# A minibinder against a bacterial thioesterase domain

The target is a thioesterase domain-containing protein from an Alphaproteobacteria bacterium.

Target sequence: MRTGKGRRQVMPEEKKKRGMPDGMTRLQLMQDKRSNVQSMTDLMDVELDAFDRGWARLLCYPGEKHRNPSFNVHGGYGATVLDGVMGWALISTLAEEEVFTTVDLNIKYLRAMKADGTVYVAHGKVIDTQGRTVITDGTIVDPDGRICVYGTATCRIVRPRS

Starting binder sequence: MSEGERELERALRRLLELAAASSSPAIRESASAGRAEITDRELRVTFRSKEIARAFVRVAARWIETEKYGRARLFVSPSGGLTTVIVRRAD

The predicted pose of the binder on its target:
Amino acid sequence: MRTGKGRRQVMPEEKKKRGMPDGMTRLQLMQDKRSNVQSMTDLMDVELDAFDRGWARLLCYPGEKHRNPSFNVHGGYGATVLDGVMGWALISTLAEEEVFTTVDLNIKYLRAMKADGTVYVAHGKVIDTQGRTVITDGTIVDPDGRICVYGTATCRIVRPRS
Amino acid sequence: MSEGERELERALRRLLELAAASSSPAIRESASAGRAEITDRELRVTFRSKEIARAFVRVAARWIETEKYGRARLFVSPSGGLTTVIVRRAD
Repeated sequence: MRTGKGRRQVMPEEKKKRGMPDGMTRLQLMQDKRSNVQSMTDLMDVELDAFDRGWARLLCYPGEKHRNPSFNVHGGYGATVLDGVMGWALISTLAEEEVFTTVDLNIKYLRAMKADGTVYVAHGKVIDTQGRTVITDGTIVDPDGRICVYGTATCRIVRPRS
Repeated sequence: MSEGERELERALRRLLELAAASSSPAIRESASAGRAEITDRELRVTFRSKEIARAFVRVAARWIETEKYGRARLFVSPSGGLTTVIVRRAD
């Protein structure tokens, strides 16, 4: 078939029979609970609420098991949630077979979180990509929209050998 | 009915409408699976399923976000095998 417009150059997608789907598909499967793998996010009582390319949003339900000895939510909860939501924001931009690793994570604690039934929202987004290096940031906000925890992460995209 | 109760009744009606229109089956189920109680300060919707209650929270959190977060606060309270989603209006 021949055309002077070249609009029918549709490469047959290389089907990765044994590989990881693209990042948007990975997040959709996670949101639909089609994964059998238990993860850290299962233990932290968070739920993937919304996402699109470059960002993700979680609903957070900290409870008794997430408290520190002073009865506030442990700082590790906030760090883990932000690492997760920033990582999911990055995942949304990944191609098939790409994965990533976190190089650093920087956390600022601005307001205490409570394990009293308050529902928090975590936001993560990709800030910039230079080659395989990705910068992300994120927030956990309370119902009044105040930032409780702010974080940044540097990540590196890893592509399989082929 | 107090002014607060009327405000929360309108909020409930809107939340149920949004839930029923959702493309998510769990969120749609939350539009009919809960039992609502309203006072002048709180809308409380109780579910038999934590999963469906959290689906309702997704709708409520979106609604709070669009109201600039200053109009309502959102809580989830488990009790006796049930899960209650609480929307508390701001003072």

Every structure and every effect on binding described here is computed by a predictive model, not measured.

## The interface rim and the third helix

The complex formed by the target and the binder bearing Ala90Lys is predicted to be about as tight as with the starting design. Ala90, in a loop at the binder's C-terminal end, has no lasting contact with the target, whereas lysine forms a salt bridge with target Asp144. An exposed ion pair may barely repay the cost of displacing water and ordering a flexible side chain. The starting design remains the parent, the best design so far, from which each variant is made.

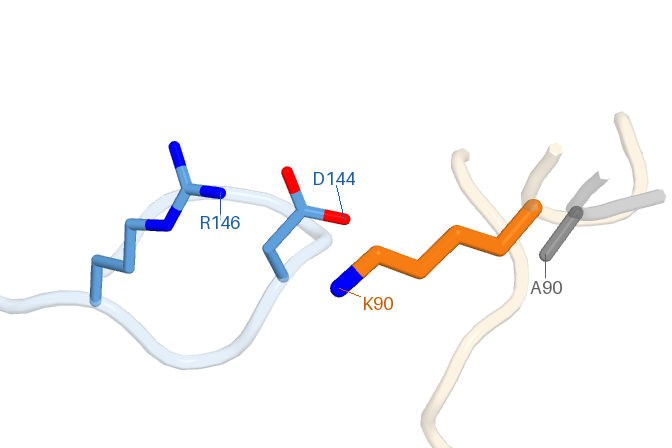
Ala90Lys with target Asp144 and Arg146, showing the old side chain in gray, the new one in orange and target residues in blue. Each close-up shows one of several predicted models, with close polar atoms joined by dashes; a bond that most other predictions lack is treated as absent in the text.

With Arg62Ile, in the binder's third helix, the modelled hold on the target loosens. Binder Arg62 lies close to target Arg57, so removing its charge might seem to relieve a repulsion. Yet the variant cannot be placed reliably on the target, and the contacts do not explain why. Arginine stays.

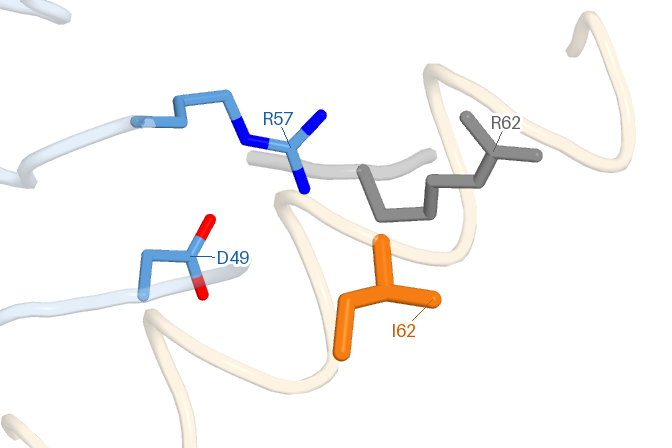
Arg62Ile with target Asp49 and Arg57.

The expected effect of Arg54Lys on affinity is strongly detrimental. Arg54, on the same binder helix, forms a salt bridge with target Asp45 and rests against target Tyr61. Lysine preserves the charge but leaves the binding mode uncertain, and is not kept. Positive charge alone evidently does not suffice here, and the shape presented to the aromatic ring may matter.

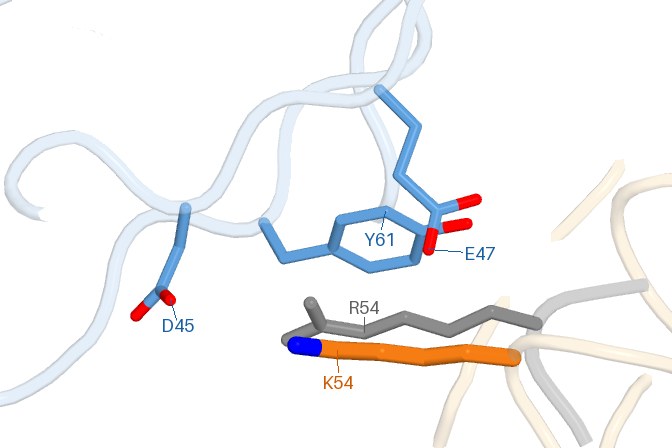
Arg54Lys with target Asp45, Glu47 and Tyr61.

Two mutations are made together, Arg54Tyr and Arg58Phe, and the predicted outcome for binding is a steep decline. In the parent, binder Arg58 lies against target Asp49 and Leu59, engaging the aspartate through both a salt bridge and a hydrogen bond to its backbone. Aromatic rings can reproduce the ion pairs of neither arginine, and no dependable complex emerges. The pair is discarded, with each mutation's share of the loss unknown.

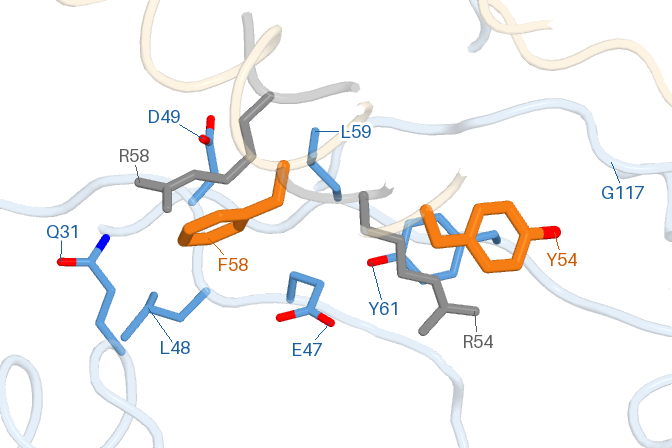
Arg54Tyr and Arg58Phe with target residues including Glu47, Asp49, Leu59 and Tyr61.

Carrying Ala61Glu and Glu65Ser, the binder is expected to attach far less firmly, and its position on the target becomes unclear. In the parent's helix, Ala61 just grazes target Leu59, while Glu65 forms a salt bridge with target Arg57. The variant puts a carboxylate at a site beside a hydrophobic residue and removes one that has a partner. Either could be responsible, and neither is retained.

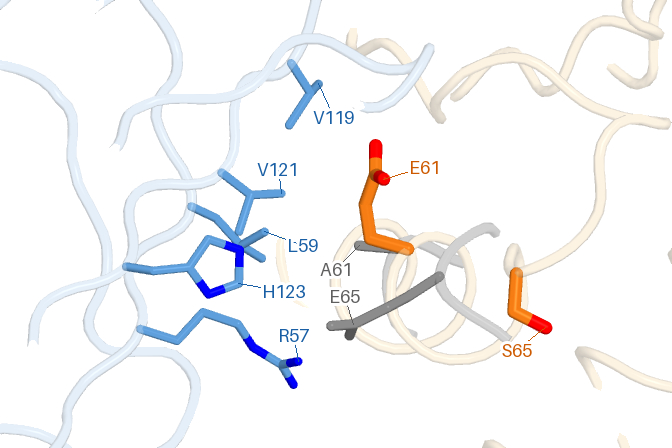
Ala61Glu and Glu65Ser laid onto the parent's pose, with target residues including Arg57, Leu59 and Val119.

## The paired strand and its neighboring loop

The complex with the binder bearing Val76Lys is predicted to be no different in strength from that with the parent. Val76, in the binder's third strand, touches target Tyr61 and Val119 and shares a backbone hydrogen bond with target Gly117. Lysine keeps that bond and the tyrosine contact, probably through its hydrocarbon stem. Binder Leu74 loses its backbone bond to target Val119 and binder Phe75 its contact with Gly117, while binder Glu65 gains packing against target Arg57. These shifts seem to have little net effect, and the parent stands.

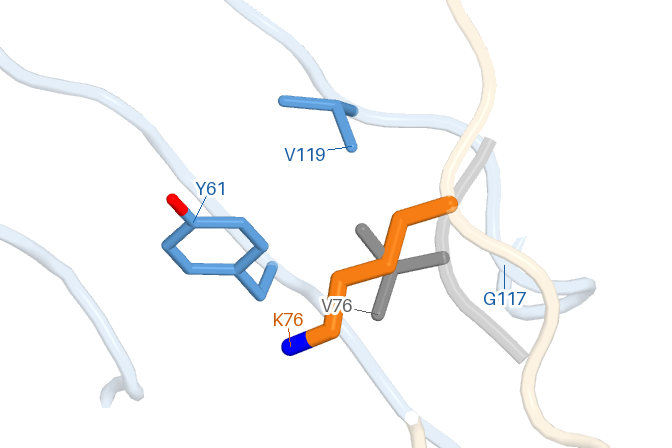
Val76Lys with target Tyr61, Gly117 and Val119.

With Phe75Asn, the computed hold of the binder on the target tightens. Phenylalanine at this strand position lies across target Gly117 and Thr118. Asparagine maintains the glycine contact and adds hydrogen bonds to the threonine's backbone and side chain. This target loop appears to have no need of a large ring, and a compact residue may fit it more easily. The variant becomes the parent.

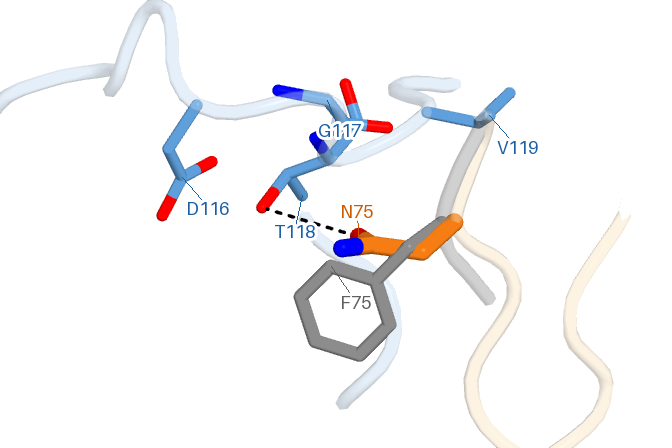
Phe75Asn with target Asp116, Gly117, Thr118 and Val119.

The predicted effect of Gly70Arg on affinity is detrimental. Neither residue, in the loop before the binder's third strand, makes steady contact with the target. Elsewhere, binder Arg62 gains a hydrogen bond to the backbone of target Asp49, and binder Leu74 loses its packing against target Val119. Glycine may permit a loop conformation that helps seat the strand, and it is retained.

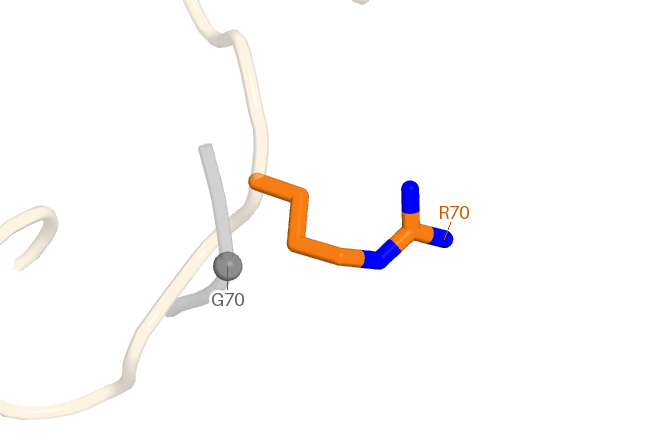
Gly70Arg, with no target residue near enough to be drawn.

## The helix and strand around target Tyr61

The binder receives Arg54Val and Asn75Val together, and the predicted outcome for binding is a large improvement. In the helix, Val54 gives up the salt bridge to target Asp45 and nestles against target Glu47 and Tyr61. In the strand, Val75 still touches target Gly117 but lacks the hydrogen bonds to Thr118. Binder Lys50 now meets target Tyr61 as binder Val57 leaves it, and binder Ala61 settles against target Leu59. Better seating of the helix may outweigh the lost polar contacts, although this variant alone cannot divide the credit. Both valines pass into the new parent.

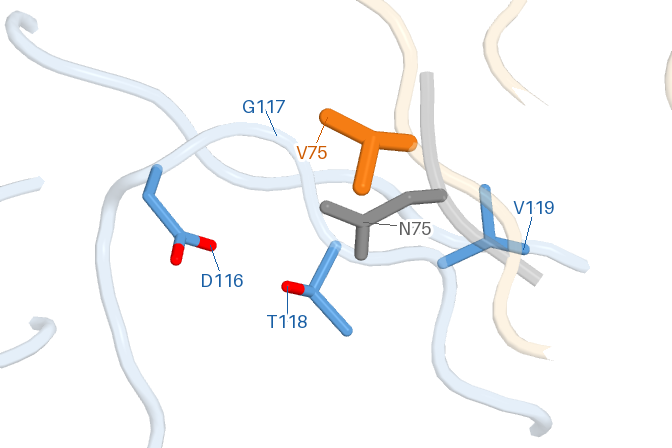
Asn75Val with target Asp116, Gly117, Thr118 and Val119.

Carrying Val54Arg and Gly70Arg, the binder is predicted to attach much less firmly. Arg54 recovers its salt bridge with target Asp45, but binder Lys50 loses both its own bridge to that aspartate and its contact with target Tyr61. Binder Ala61 also parts from target Leu59. Binder Val57 and Val76 regain contact with target Tyr61 and Val119, respectively, without making up the loss. In the binder's loop, Gly70 brushes target Pro143, whereas Arg70 finds no stable partner. Neither mutation is kept.

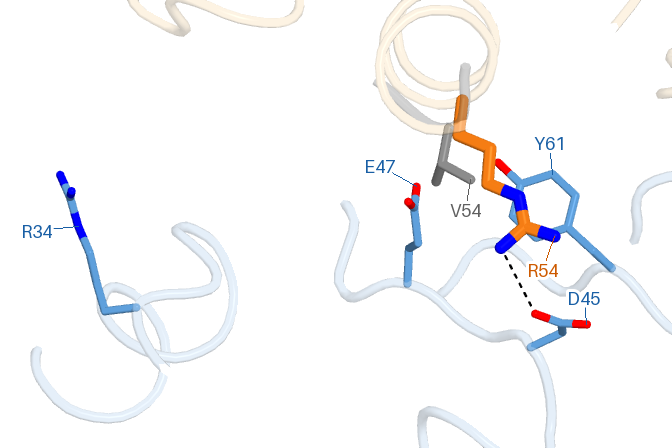
Val54Arg in the double variant, with target Arg34, Asp45, Glu47 and Tyr61.

The modelled complex with the binder bearing Val54Arg alone is far looser than with the parent. Arginine again pairs with target Asp45 and touches Tyr61, while the same contacts of binder Lys50 and Ala61 disappear. This isolates Val54 as a major contributor when position 75 is valine, and it stays. The compact side chain probably lets the helix lie closer and leaves target Asp45 to binder Lys50, whereas a long cationic residue competes for that site.

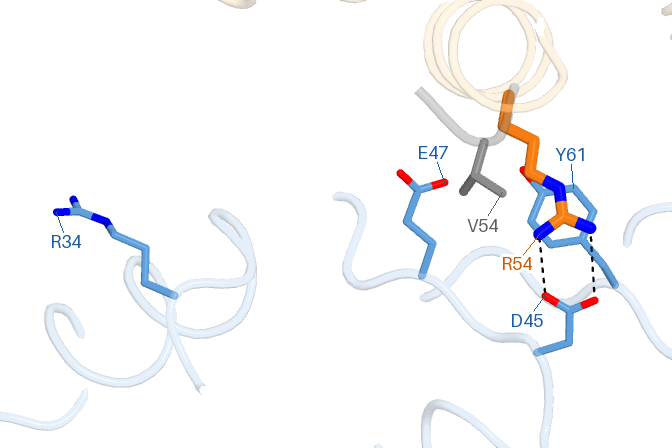
Val54Arg alone, with target Arg34, Asp45, Glu47 and Tyr61.

## The binder's sheet and adjoining helix

With Val87Ile, the predicted hold on the target is essentially unchanged. This position in the binder's fourth strand makes no persistent target contact with either side chain, so the extra carbon seems merely to be tolerated. The parent keeps valine.

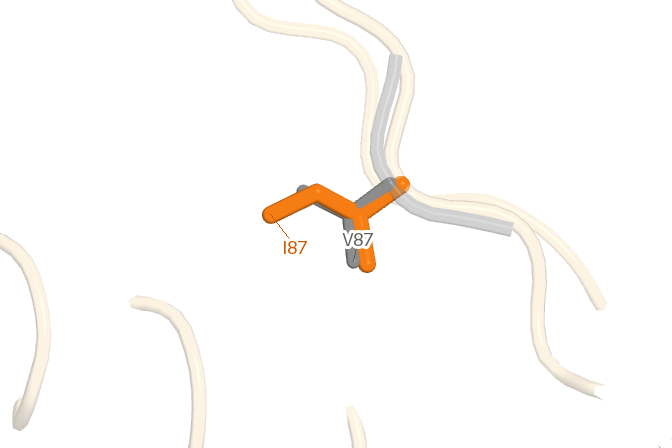
Val87Ile, with no target residue close enough to be shown.

The expected effect of Ala72Tyr on affinity is beneficial. Although the position belongs to the binder's third strand, neither alanine nor tyrosine steadily touches the target, so direct contacts do not account for the gain. The ring might stabilize the binder's own structure, but that is conjecture. This variant becomes the parent.

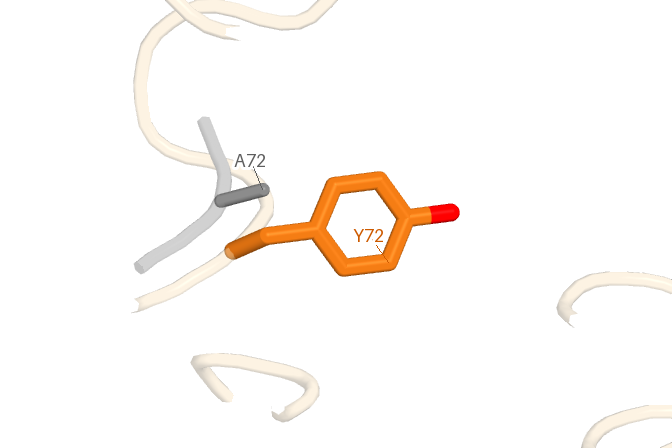
Ala72Tyr, with no target residue within drawing range.

Tyr69Ala and Val76Pro are introduced together, and the computed outcome for binding is a sharp decline, with no well-defined arrangement of the complex. In the parent, loop residue Tyr69 hydrogen-bonds to the backbone of target Asp144, while Val76 touches target Tyr61 and pairs with the backbone of Gly117. Alanine has no side-chain hydrogen-bonding group, and proline lacks an amide hydrogen and tends to distort strands. Either could undermine the interface, and both are dropped.

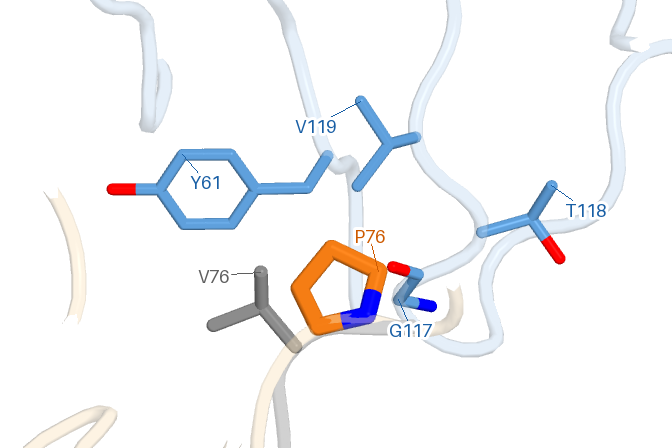
Val76Pro laid onto the parent's pose, with target Tyr61, Gly117, Thr118 and Val119.

Carrying Val57Ile, the binder is expected to attach less firmly. Both side chains reach target Val119 from the third helix, but with isoleucine, binder Lys50 and Val54 lose contact with target Tyr61. The added bulk plausibly wedges the helix away from the ring. Valine is retained.

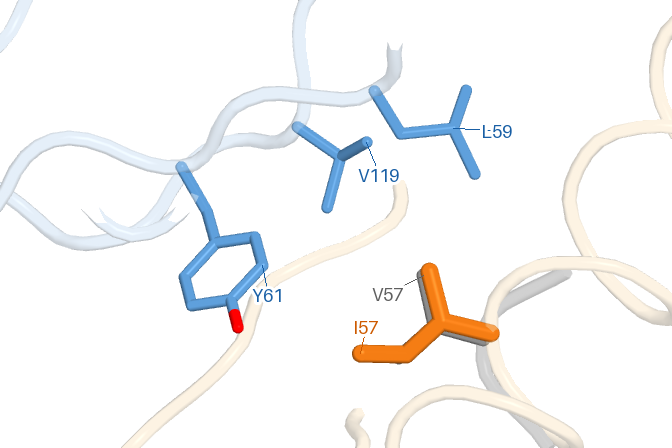
Val57Ile with target Leu59, Tyr61 and Val119.

## The interface as a whole

The best design overall carries Arg54Val, Ala72Tyr and Phe75Val, the last reached by way of asparagine. Its interface is modelled with confidence, and its predicted binding is far better than that of the starting design.

Final binder sequence: MSEGERELERALRRLLELAAASSSPAIRESASAGRAEITDRELRVTFRSKEIAVAFVRVAARWIETEKYGRYRLVVSPSGGLTTVIVRRAD

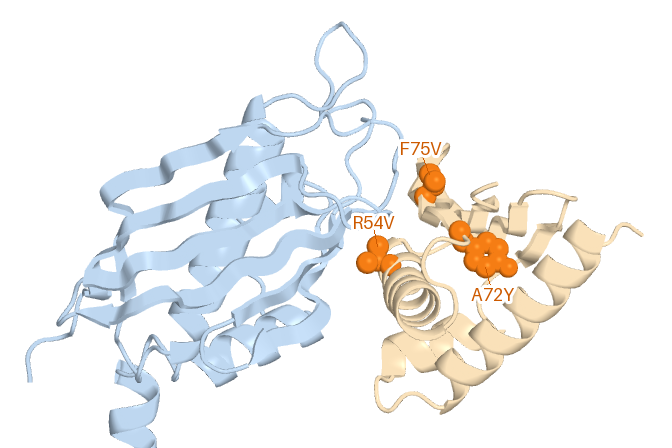
The final complex, with the target in pale blue, the binder in pale orange and side chains that differ from the start as orange spheres.

The predictions favor a binder helix that presents small hydrophobic residues, Val54, Val57 and Ala61, to the target surface formed by Tyr61, Val119 and Leu59. Complementary charges surround this patch, with binder Lys50, Arg58 and Glu65 meeting target Asp45, Asp49 and Arg57, respectively.

Beside the helix, they favor a strand whose backbone pairs with the target, binder Leu74 with target Val119 and binder Val76 with target Gly117. A compact residue suits binder position 75, though valine and asparagine are never compared in isolation, and position 76 tolerates lysine in the starting design. Binder Tyr69 and Arg73 supply a hydrogen bond and a salt bridge to target Asp144. Binder Arg62, Gly70 and Tyr72 are also preferred over the alternatives tried, for reasons the contacts leave open.

The predictions argue against long side chains at binder position 54 and extra bulk at 57. Less certainly, since the evidence comes from paired mutations, they discourage removing the charges at 58 and 65, adding one at 61, shortening Tyr69 or putting proline in the paired strand.